Student: The target is a bacterial NUDIX domain-containing protein: MVARLNRLRWRLSRPLTVGVRLILVKGHAVLLIKHSYGRHWYLPGGGVKKGETLEEAARREALEEVGAMLGPLRLFGVYSNFIEHKSDHVVVFACEEFTLTPTRTREIEAVRSFDLDHLPDDLSPGTRRRLQEYLAGGPPAAGNW

The starting binder is an antibody Fv: VH: QVQLQESGPGLVAPSQSLSITCTVSGFSLLNSVINWVRQPPGKGLEWLGMIILDDKTYYNSALKSRLSISKDNSKSQVFLKMNSLHTDDTARYYCARQYKNKLEYWGQGTTLTVSS VL: DIVLTQSPASLSASVGETVTITCRASGNIDKRLAWYQQKQGKSPQLLVYSASNLADGVPSRFSGSGSGTQYSLKINSLQPEDFGSYYCQHVYSWPNTFGGGTKLEIK

A model of the two together, with the target as the first chain:
């Protein structure tokens, strides 16, 4: 019901959205999240608010979702995802210097670190692609999610 | 635990094709970045290319038209193929696992001689 | 393609001396540079990554430094086991080229 109403709304408005995602790596491990109703592990992140720069959104989402206060951010890449009647563009930042604060959020069911050599089987495909690109190095990319 | 081992034909005639296999163990090839590097006798290291998830590949610009890298995750094997061999392709060929900014784990290498 | 120019191409030094090997990139590589040691007949072994981080098990007499286009590897108090060839490599962009190498010979 709700999904069909959203698809009808999107057919009329054809929304364009921008989000951010974060590759947070310390040592040999990456910090991932699982939403309360999600089936997969994902990179932390979310939508960019009106009046917010991309870096501001990344720092806000890191603090809200995983309690992380980030050091320098590095642009990792920009990725497009074209879902029925919606255009979603994701800006990915990487950060290797951060501290975790004792701040909890209730929107996230789990936050965990995973060894980059032993990523979970239920990692979302987009997250897996980004982490493989992270391990490969190279310049910032533009492409599909 | 992490191991990489190259195997190849040893001797090949000019104009023929090469296939070298890198067999890995102690880690998941699916989640890994594998590089190929060669070294002609008495000379320096030359990066040949790499392969990551979904068989995305990057190659040495000068050799790109003759190179192909592929993998079989179920066999834990990475393959280097090179066409139209020249005597200048005589070298020791290595595979190495990359983690971000480093090639920490290398195979022992296998020697290819291209001679008529 | 980014070209790495390594110097000197060869170097002779005595045990106990300090030597410096340089690697110059044709464009900014933002500290994404590694150093490898290769002894005769052996595979390369990682010494330094990200310009200045020592790999596990590498003696503290090795150090890397640099930024932008200029990088160096310094070996303090040379030991007999330090002779061999040294290579820099960048991982900033593809292709991930190597420097031409430096052969270090002990007098």
């Amino acid at each position: 019901m709700v999904a069909r109403l959203n698809r009808l709304r999107w057919r009329l408005s054809r929304p364009l959205t921008v989000g951010v995602r974060l590759i947070l790596v310390k040592g040999h491990a990456v910090l991932l999240i699982k939403h309360s109703y999600g089936r997969h592990w994902y990179l932390p992140g979310g939508g960019v608010k009106k009046g917010e720069t991309l870096e501001e959104a990344a720092r806000r989402e890191a603090l809200e979702e995983v309690g992380a206060m980030l050091g320098p951010l590095r642009l990792f890449g920009v990725y497009s995802n074209f879902i029925e009647h919606k255009s979603d563009h994701v800006v990915v930042f990487a950060c290797e210097e951060f501290t975790l604060t004792p701040t909890r959020t209730r929107e996230i069911e789990a936050v965990r670190s995973f060894d980059l050599d032993h990523l979970p089987d239920d990692l979302s495909p987009g997250t897996r692609r980004r982490l493989q690109e992270y391990l490969a190095g190279g310049p910032p990319a533009a492409g599909n999610w | 635990q992490v191991q990489l081992q190259e195997s190849g034909p040893g001797l090949v005639a000019p104009s023929q094709s090469l296939s070298i296999t890198c067999t890995v163990s102690g880690f998941s090839l699916l989640n890994s970045v594998i590089n190929w590097v060669r070294q002609p006798p008495g000379k320096g290291l030359e990066w040949l290319g790499m392969i990551i998830l979904d068989d995305k590949t990057y190659y040495n610009s000068a050799l790109k038209s003759r190179l192909s890298i592929s993998k079989d995750n179920s066999k834990s094997q990475v393959f280097l193929k090179m066409n139209s061999l020249h005597t200048d392709d005589t070298a020791r060929y290595y595979c190495a696992r990359q983690y971000k900014n480093k090639l920490e784990y290398w195979g022992q290498g296998t020697t290819l001689t291209v001679s008529s | 393609d980014i070209v790495l120019t390594q110097s000197p191409a060869s170097l002779s030094a005595s045990v106990g001396e300090t030597v410096t090997i340089t690697c110059r990139a044709s464009g900014n590589i933002d500290k994404r540079l590694a150093w490898y040691q290769q002894k005769q007949g052996k595979s390369p072994q990682l010494l330094v990554y990200s310009a200045s981080n020592l790999a596990d098990g590498v003696p503290s007499r090795f150090s890397g430094s640099g930024s932008g286009t200029q990088y160096s590897l310094k070996i303090n108090s040379l030991q007999p086991e330090d002779f061999g060839s040294y290579y820099c490599q960048h991982v900033y962009s593809w292709p991930n080229t190597f420097g031409g190498g430096t052969k270090l010979e002990i007098k």

Where do they meet?

Tutor: Every structure and change in binding here is predicted, not measured. With each chain numbered sequentially, the site centres on the target helix spanning R128 to A136 and the following G137–P139 loop, flanked by H28, R74, E96, D117 and L119. Heavy-chain loops cover the helix, while the light chain meets G138 and P139.

Student: In the first step, does heavy-chain L30Q with light-chain R32Q/W94S push affinity up or down?

Tutor: Down, by prediction. Heavy-chain L30 makes a backbone hydrogen bond to target Q132, light-chain R32 sits near the like-charged target R74, and light-chain W94 rests against target G138 and P139. The variant cannot be placed reliably. Losing tryptophan's broad ring may hurt, but no mutation is isolated. The start remains the working design.

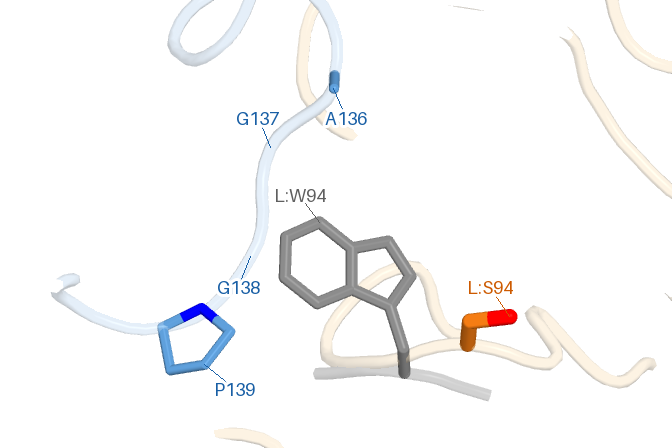
Light-chain W94S beside target A136 to P139, with the old side chain gray, the new one orange and target residues blue. Here and below, any dashes link polar atoms that lie close in one sampled model; only those that persist from model to model count as bonds in the text.

Student: Does heavy-chain L30K with light-chain Y92L/S93N favour or disfavour binding?

Tutor: It disfavours predicted binding and is dropped. Beforehand, heavy-chain L30 bonds to target Q132, while light-chain Y92 and S93 only graze the target loop around P139. The new arrangement is uncertain, so contacts don't explain the loss.

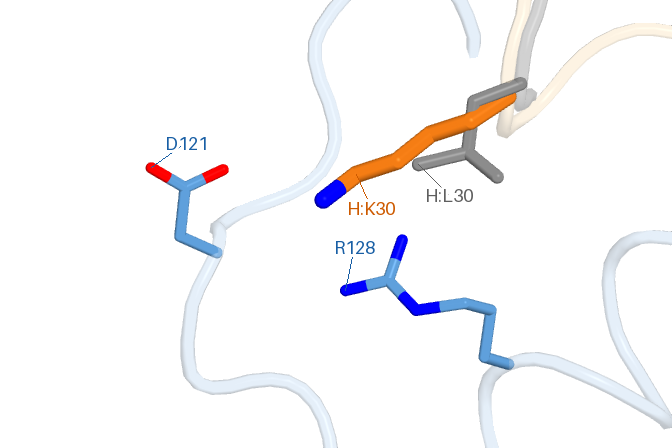
Heavy-chain L30K near target D121 and R128.

Student: Is binding preserved, improved or reduced following heavy-chain R97F?

Tutor: Reduced, in the model, so arginine stays. This CDR-H3 residue forms a salt bridge with target D117. No dependable structure emerges for the variant, but phenylalanine cannot pair with a negative charge, which probably explains the decline.

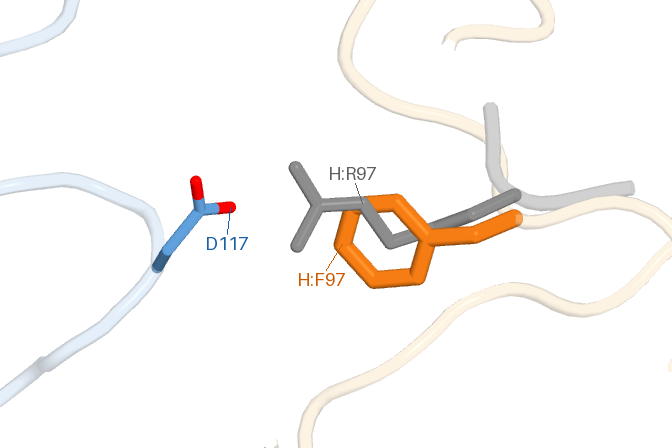
Heavy-chain R97F beside target D117.

Student: How would you rate heavy-chain N31K/K100V with light-chain S93T?

Tutor: Harmful to predicted binding, so none is kept. Heavy-chain N31 hydrogen-bonds to target R128, heavy-chain K100 bonds to target Y134 and L135, and light-chain S93 brushes target P139. The new contacts are unclear. Lysine might repel target R128, and valine has no long, polar side chain to offer Y134.

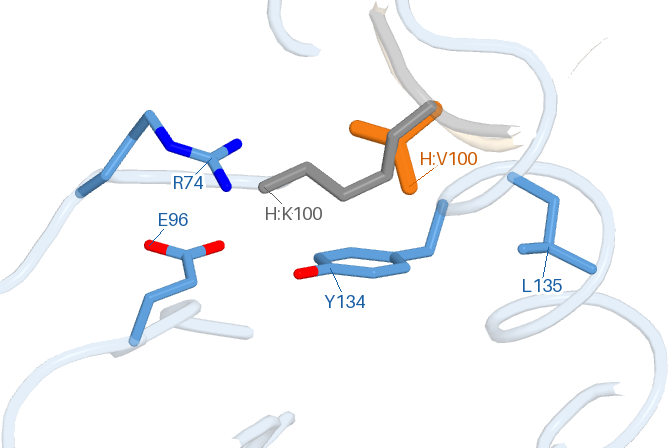
Heavy-chain K100V laid onto the earlier pose, with target R74, E96, Y134 and L135.

Student: Would heavy-chain L30F be a gain or a loss?

Tutor: A predicted gain, and it enters the working design. This CDR-H1 position keeps its backbone hydrogen bond to target Q132, adds another to R128 and now packs against that arginine. An aromatic ring suits arginine's long chain and flat tip, so the added contact plausibly helps in this setting.

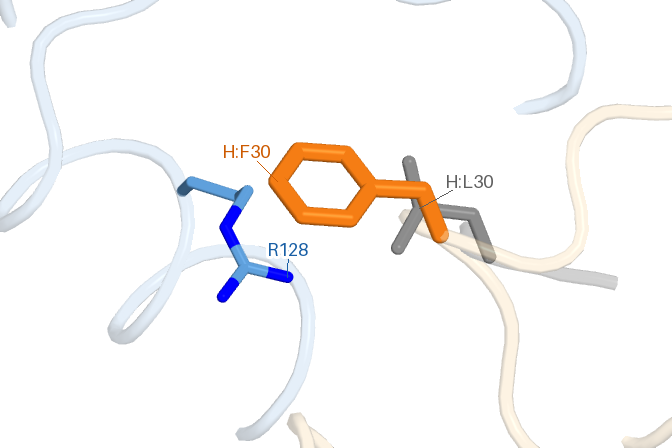
Heavy-chain L30F beside target R128.

Student: Does heavy-chain I52V/R97F with light-chain R32K undermine what the working design does well?

Tutor: Yes, predicted binding falls sharply. In the working design, heavy-chain I52 lies against target E133 and A136, heavy-chain R97 pairs with target D117, and light-chain R32 hydrogen-bonds to the backbone of target G138. The discarded variant has no trustworthy placement. R97F already hurts alone, and shortening the other two side chains may add to that.

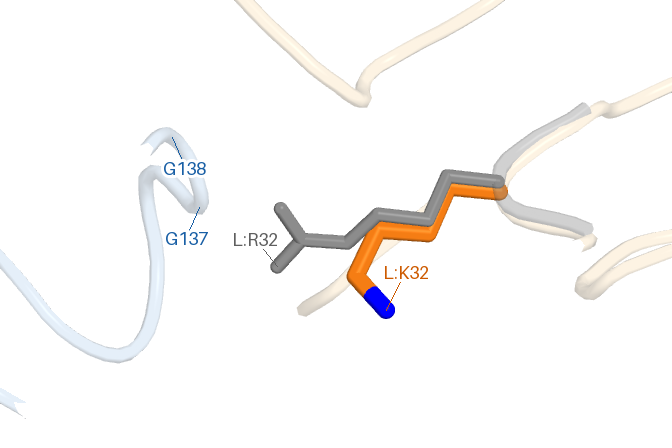
Light-chain R32K laid onto the earlier pose, with target G137 and G138.

Student: Does heavy-chain K102S with light-chain R32N move affinity up or down?

Tutor: Far down, as computed, so both are dropped. Heavy-chain K102 only skims target H28, whereas light-chain R32 bonds to the backbone of target G138. Asparagine may be too short for that bond, but without a reliable structure or separate mutations, the cause stays open.

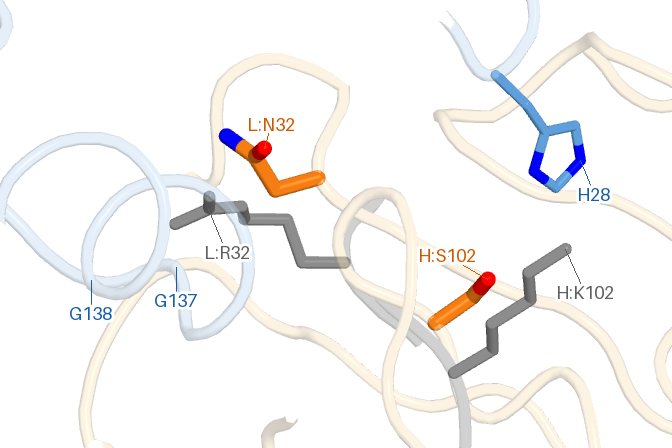
Light-chain R32N and heavy-chain K102S with target H28, G137 and G138.

Student: Comment on whether heavy-chain N31D/N101Y favours or disfavours binding.

Tutor: It favours modelled binding, and both carry forward. Heavy-chain N31 lies against target L119 and R128; aspartate keeps the L119 contact and forms a salt bridge with R128. Heavy-chain N101 has no steady partner, whereas tyrosine settles on target G137, whose lack of a side chain lets a ring approach closely. Either mutation could be responsible.

Elsewhere in the heavy chain, K100 gains a salt bridge with target E96 while nearing the positive R74, and L53 meets target R128. Heavy-chain F30 and Y99 lose their hydrogen bonds to target R128 and H28, respectively, and I52 leaves target A136.

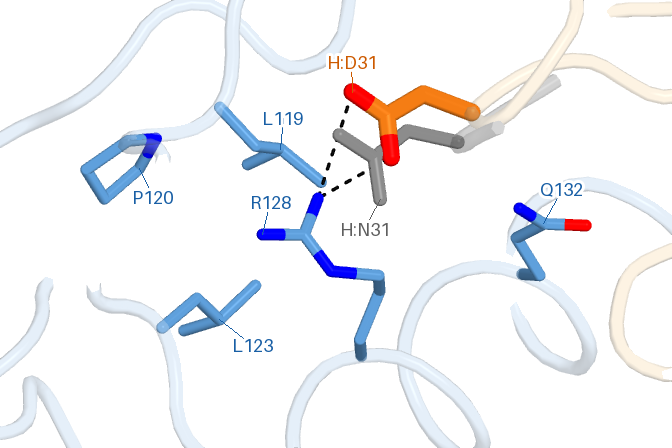
Heavy-chain N31D among target L119, R128 and Q132.

Student: Is binding preserved, improved or reduced after heavy-chain R97K with light-chain Y92E/W94H?

Tutor: Roughly preserved, by prediction, so the working design stands. Lysine retains the salt bridge to target D117, suggesting that positive charge is what matters there. Light-chain E92 grazes target G138 and P139 as tyrosine does, while H94 trades tryptophan's packing for faint contact with target A136 and G137. New contacts from heavy-chain F27 and S28 to target D117, and from heavy-chain D31 to target L119, may compensate.

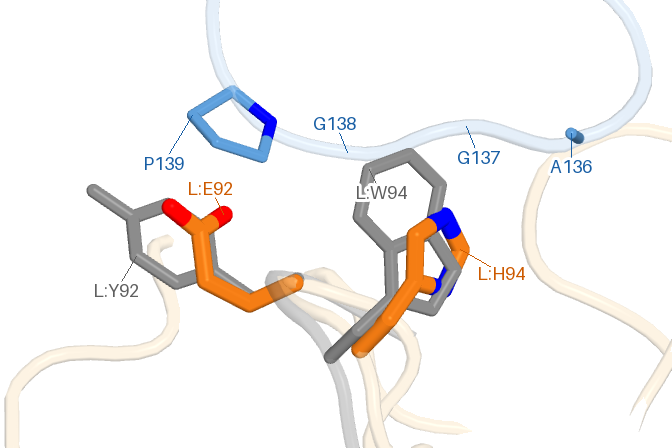
Light-chain Y92E/W94H beside target A136 to P139.

Student: Rate heavy-chain K100R as a modification.

Tutor: Beneficial, the prediction says, and it is kept. Both residues form a salt bridge with target E96, pack against and hydrogen-bond to Y134, bond backbone to backbone with L135, and sit near R74. Arginine's broader charged group might fit better, but the unchanged contacts don't explain the gain.

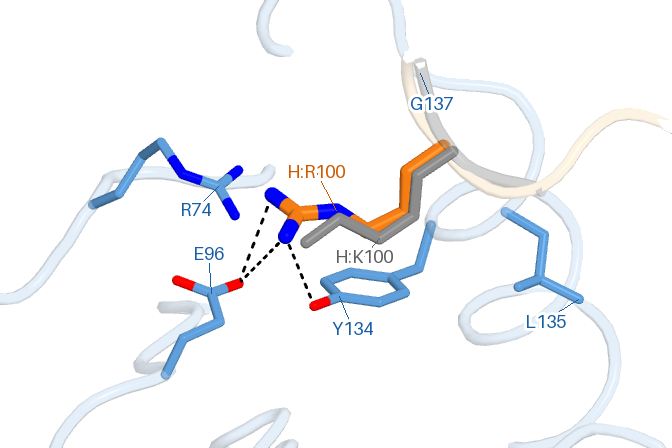
Heavy-chain K100R among target R74, E96, Y134 and L135.

Student: Would heavy-chain S28P/L53N with light-chain S93N be a gain or a loss?

Tutor: A large predicted gain, and all three join the working design. Heavy-chain P28 packs against target D117 and light-chain N93 against target P139, where the serines hardly touch. Heavy-chain L53 lies across target R128, R129 and Q132, with a backbone bond to Q132; asparagine gives up that packing and simply hydrogen-bonds to Q132. Heavy-chain D31 also gains a bond to target Q132, and heavy-chain I52 packs against target Q132 and A136. A small amide may suit this polar patch, though the credit cannot be divided.

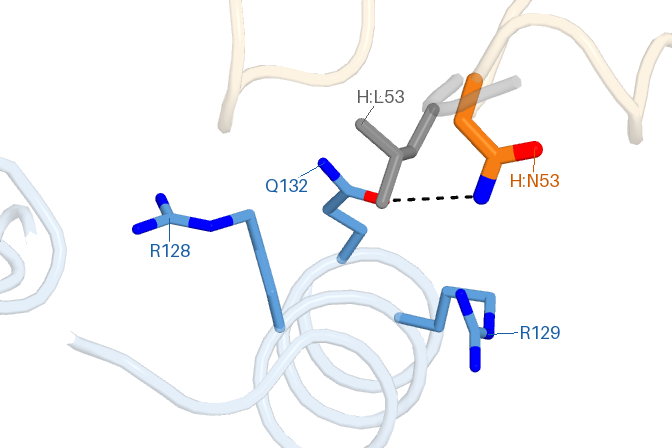
Heavy-chain L53N beside target R128, R129 and Q132.

Student: Does heavy-chain P28A/R97D undermine the working design?

Tutor: Yes, severely in the model, so it is discarded. Both original residues contact target D117, proline by packing and arginine by a salt bridge. The variant's position is uncertain, but aspartate would plausibly turn that attraction into repulsion.

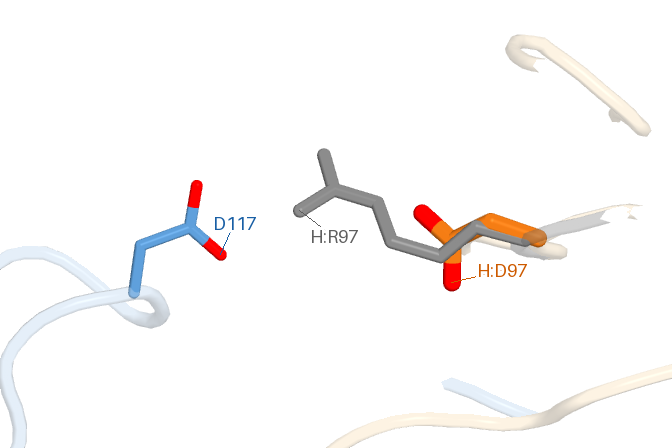
Heavy-chain R97D laid onto the earlier pose, with target D117.

Student: Does heavy-chain F30L push affinity up or down?

Tutor: Neither direction, it seems from the prediction, and F30 stays. Leucine now matches phenylalanine, packing against target R128 and making the backbone bond to Q132. With its neighbours changed, this position apparently no longer needs the ring.

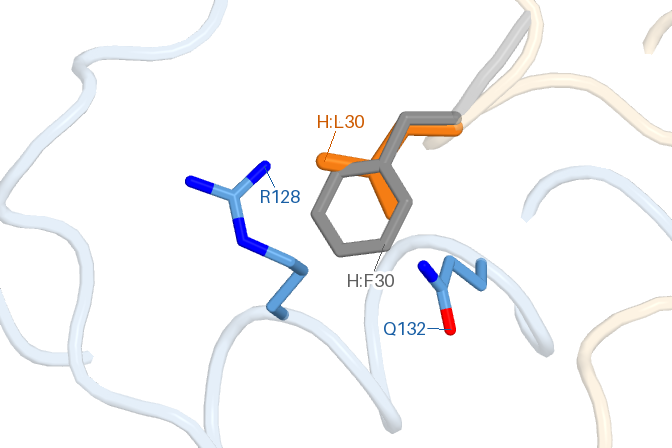
Heavy-chain F30L beside target R128 and Q132.

Student: Does heavy-chain N53R/R100Q/Y101F favour or disfavour binding?

Tutor: It strongly disfavours predicted binding and is dropped. The original residues respectively bond to target Q132, pair with E96 and cover G137; their replacements cannot be located with confidence. Glutamine lacks the charge for target E96, and the new arginine might be repelled by target R128 and R129. The cost of losing tyrosine's hydroxyl is unknown.

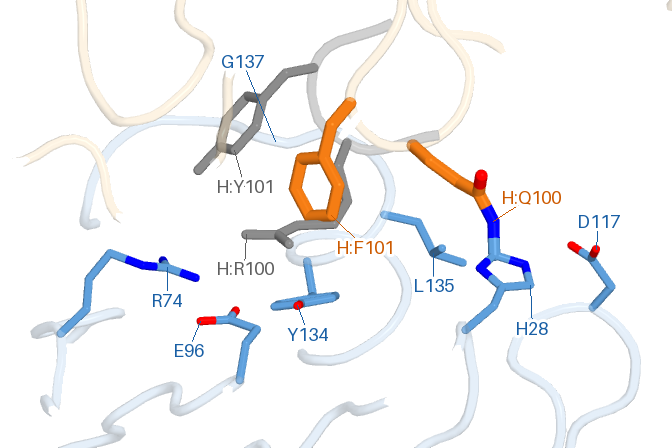
Heavy-chain R100Q/Y101F with target R74, E96, Y134, L135 and G137.

Student: Is binding preserved, improved or reduced following heavy-chain F30A/Q98E/R100K?

Tutor: Greatly reduced, as modelled, so none carries forward. Heavy-chain F30 leans on target R128, and Q98 packs against target A136 and hydrogen-bonds to its backbone. No reliable structure shows the replacements. Alanine probably sheds packing, glutamate cannot donate a side-chain hydrogen bond, and lysine reverses an earlier gain beside target E96, but their shares are unknown.

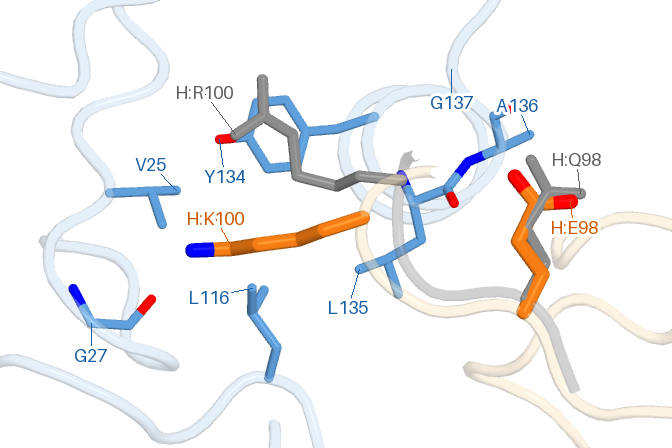
Heavy-chain Q98E/R100K laid onto the earlier pose, with target V25, L116 and Y134 to G137.

Student: Which design is best overall?

Tutor: The one carrying heavy-chain S28P/L30F/N31D/L53N/K100R/N101Y and light-chain S93N: VH: QVQLQESGPGLVAPSQSLSITCTVSGFPLFDSVINWVRQPPGKGLEWLGMIINDDKTYYNSALKSRLSISKDNSKSQVFLKMNSLHTDDTARYYCARQYRYKLEYWGQGTTLTVSS VL: DIVLTQSPASLSASVGETVTITCRASGNIDKRLAWYQQKQGKSPQLLVYSASNLADGVPSRFSGSGSGTQYSLKINSLQPEDFGSYYCQHVYNWPNTFGGGTKLEIK

Its predicted binding is far better than the start's, and its interface is confidently modelled.

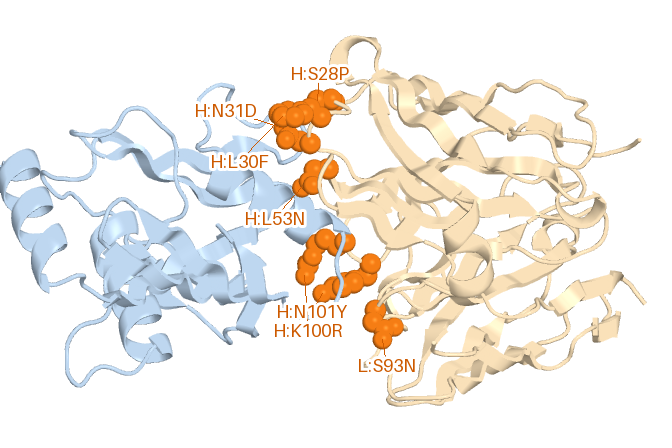
The whole final complex, with the target pale blue, the binder pale orange and side chains that differ from the start as orange spheres.

Student: What does this target want from a binder?

Tutor: The predictions favour complementary charges around the helix. On the heavy chain, that means a positive residue at 97 for target D117, arginine at 100 for target E96 and Y134, aspartate at 31 for target R128, and the untested K56 for target E133.

They also favour heavy-chain phenylalanine or leucine at 30 against target R128, and amides at 53 and 98 for target Q132 and the A136 backbone. Heavy-chain V33, M50, I52 and Y99 supply packing around target L135 and A136, and heavy-chain P28 rests on target D117. Heavy-chain Y101 and light-chain N93 and W94 cover the target's G137–P139 loop. Many of these preferences rest on grouped mutations or contacts alone.

The clearest thing to avoid is losing the positive charge at heavy-chain 97. More tentatively, the predictions discourage neutral residues at heavy-chain 100, added positive charge near target R128, and shortening light-chain R32.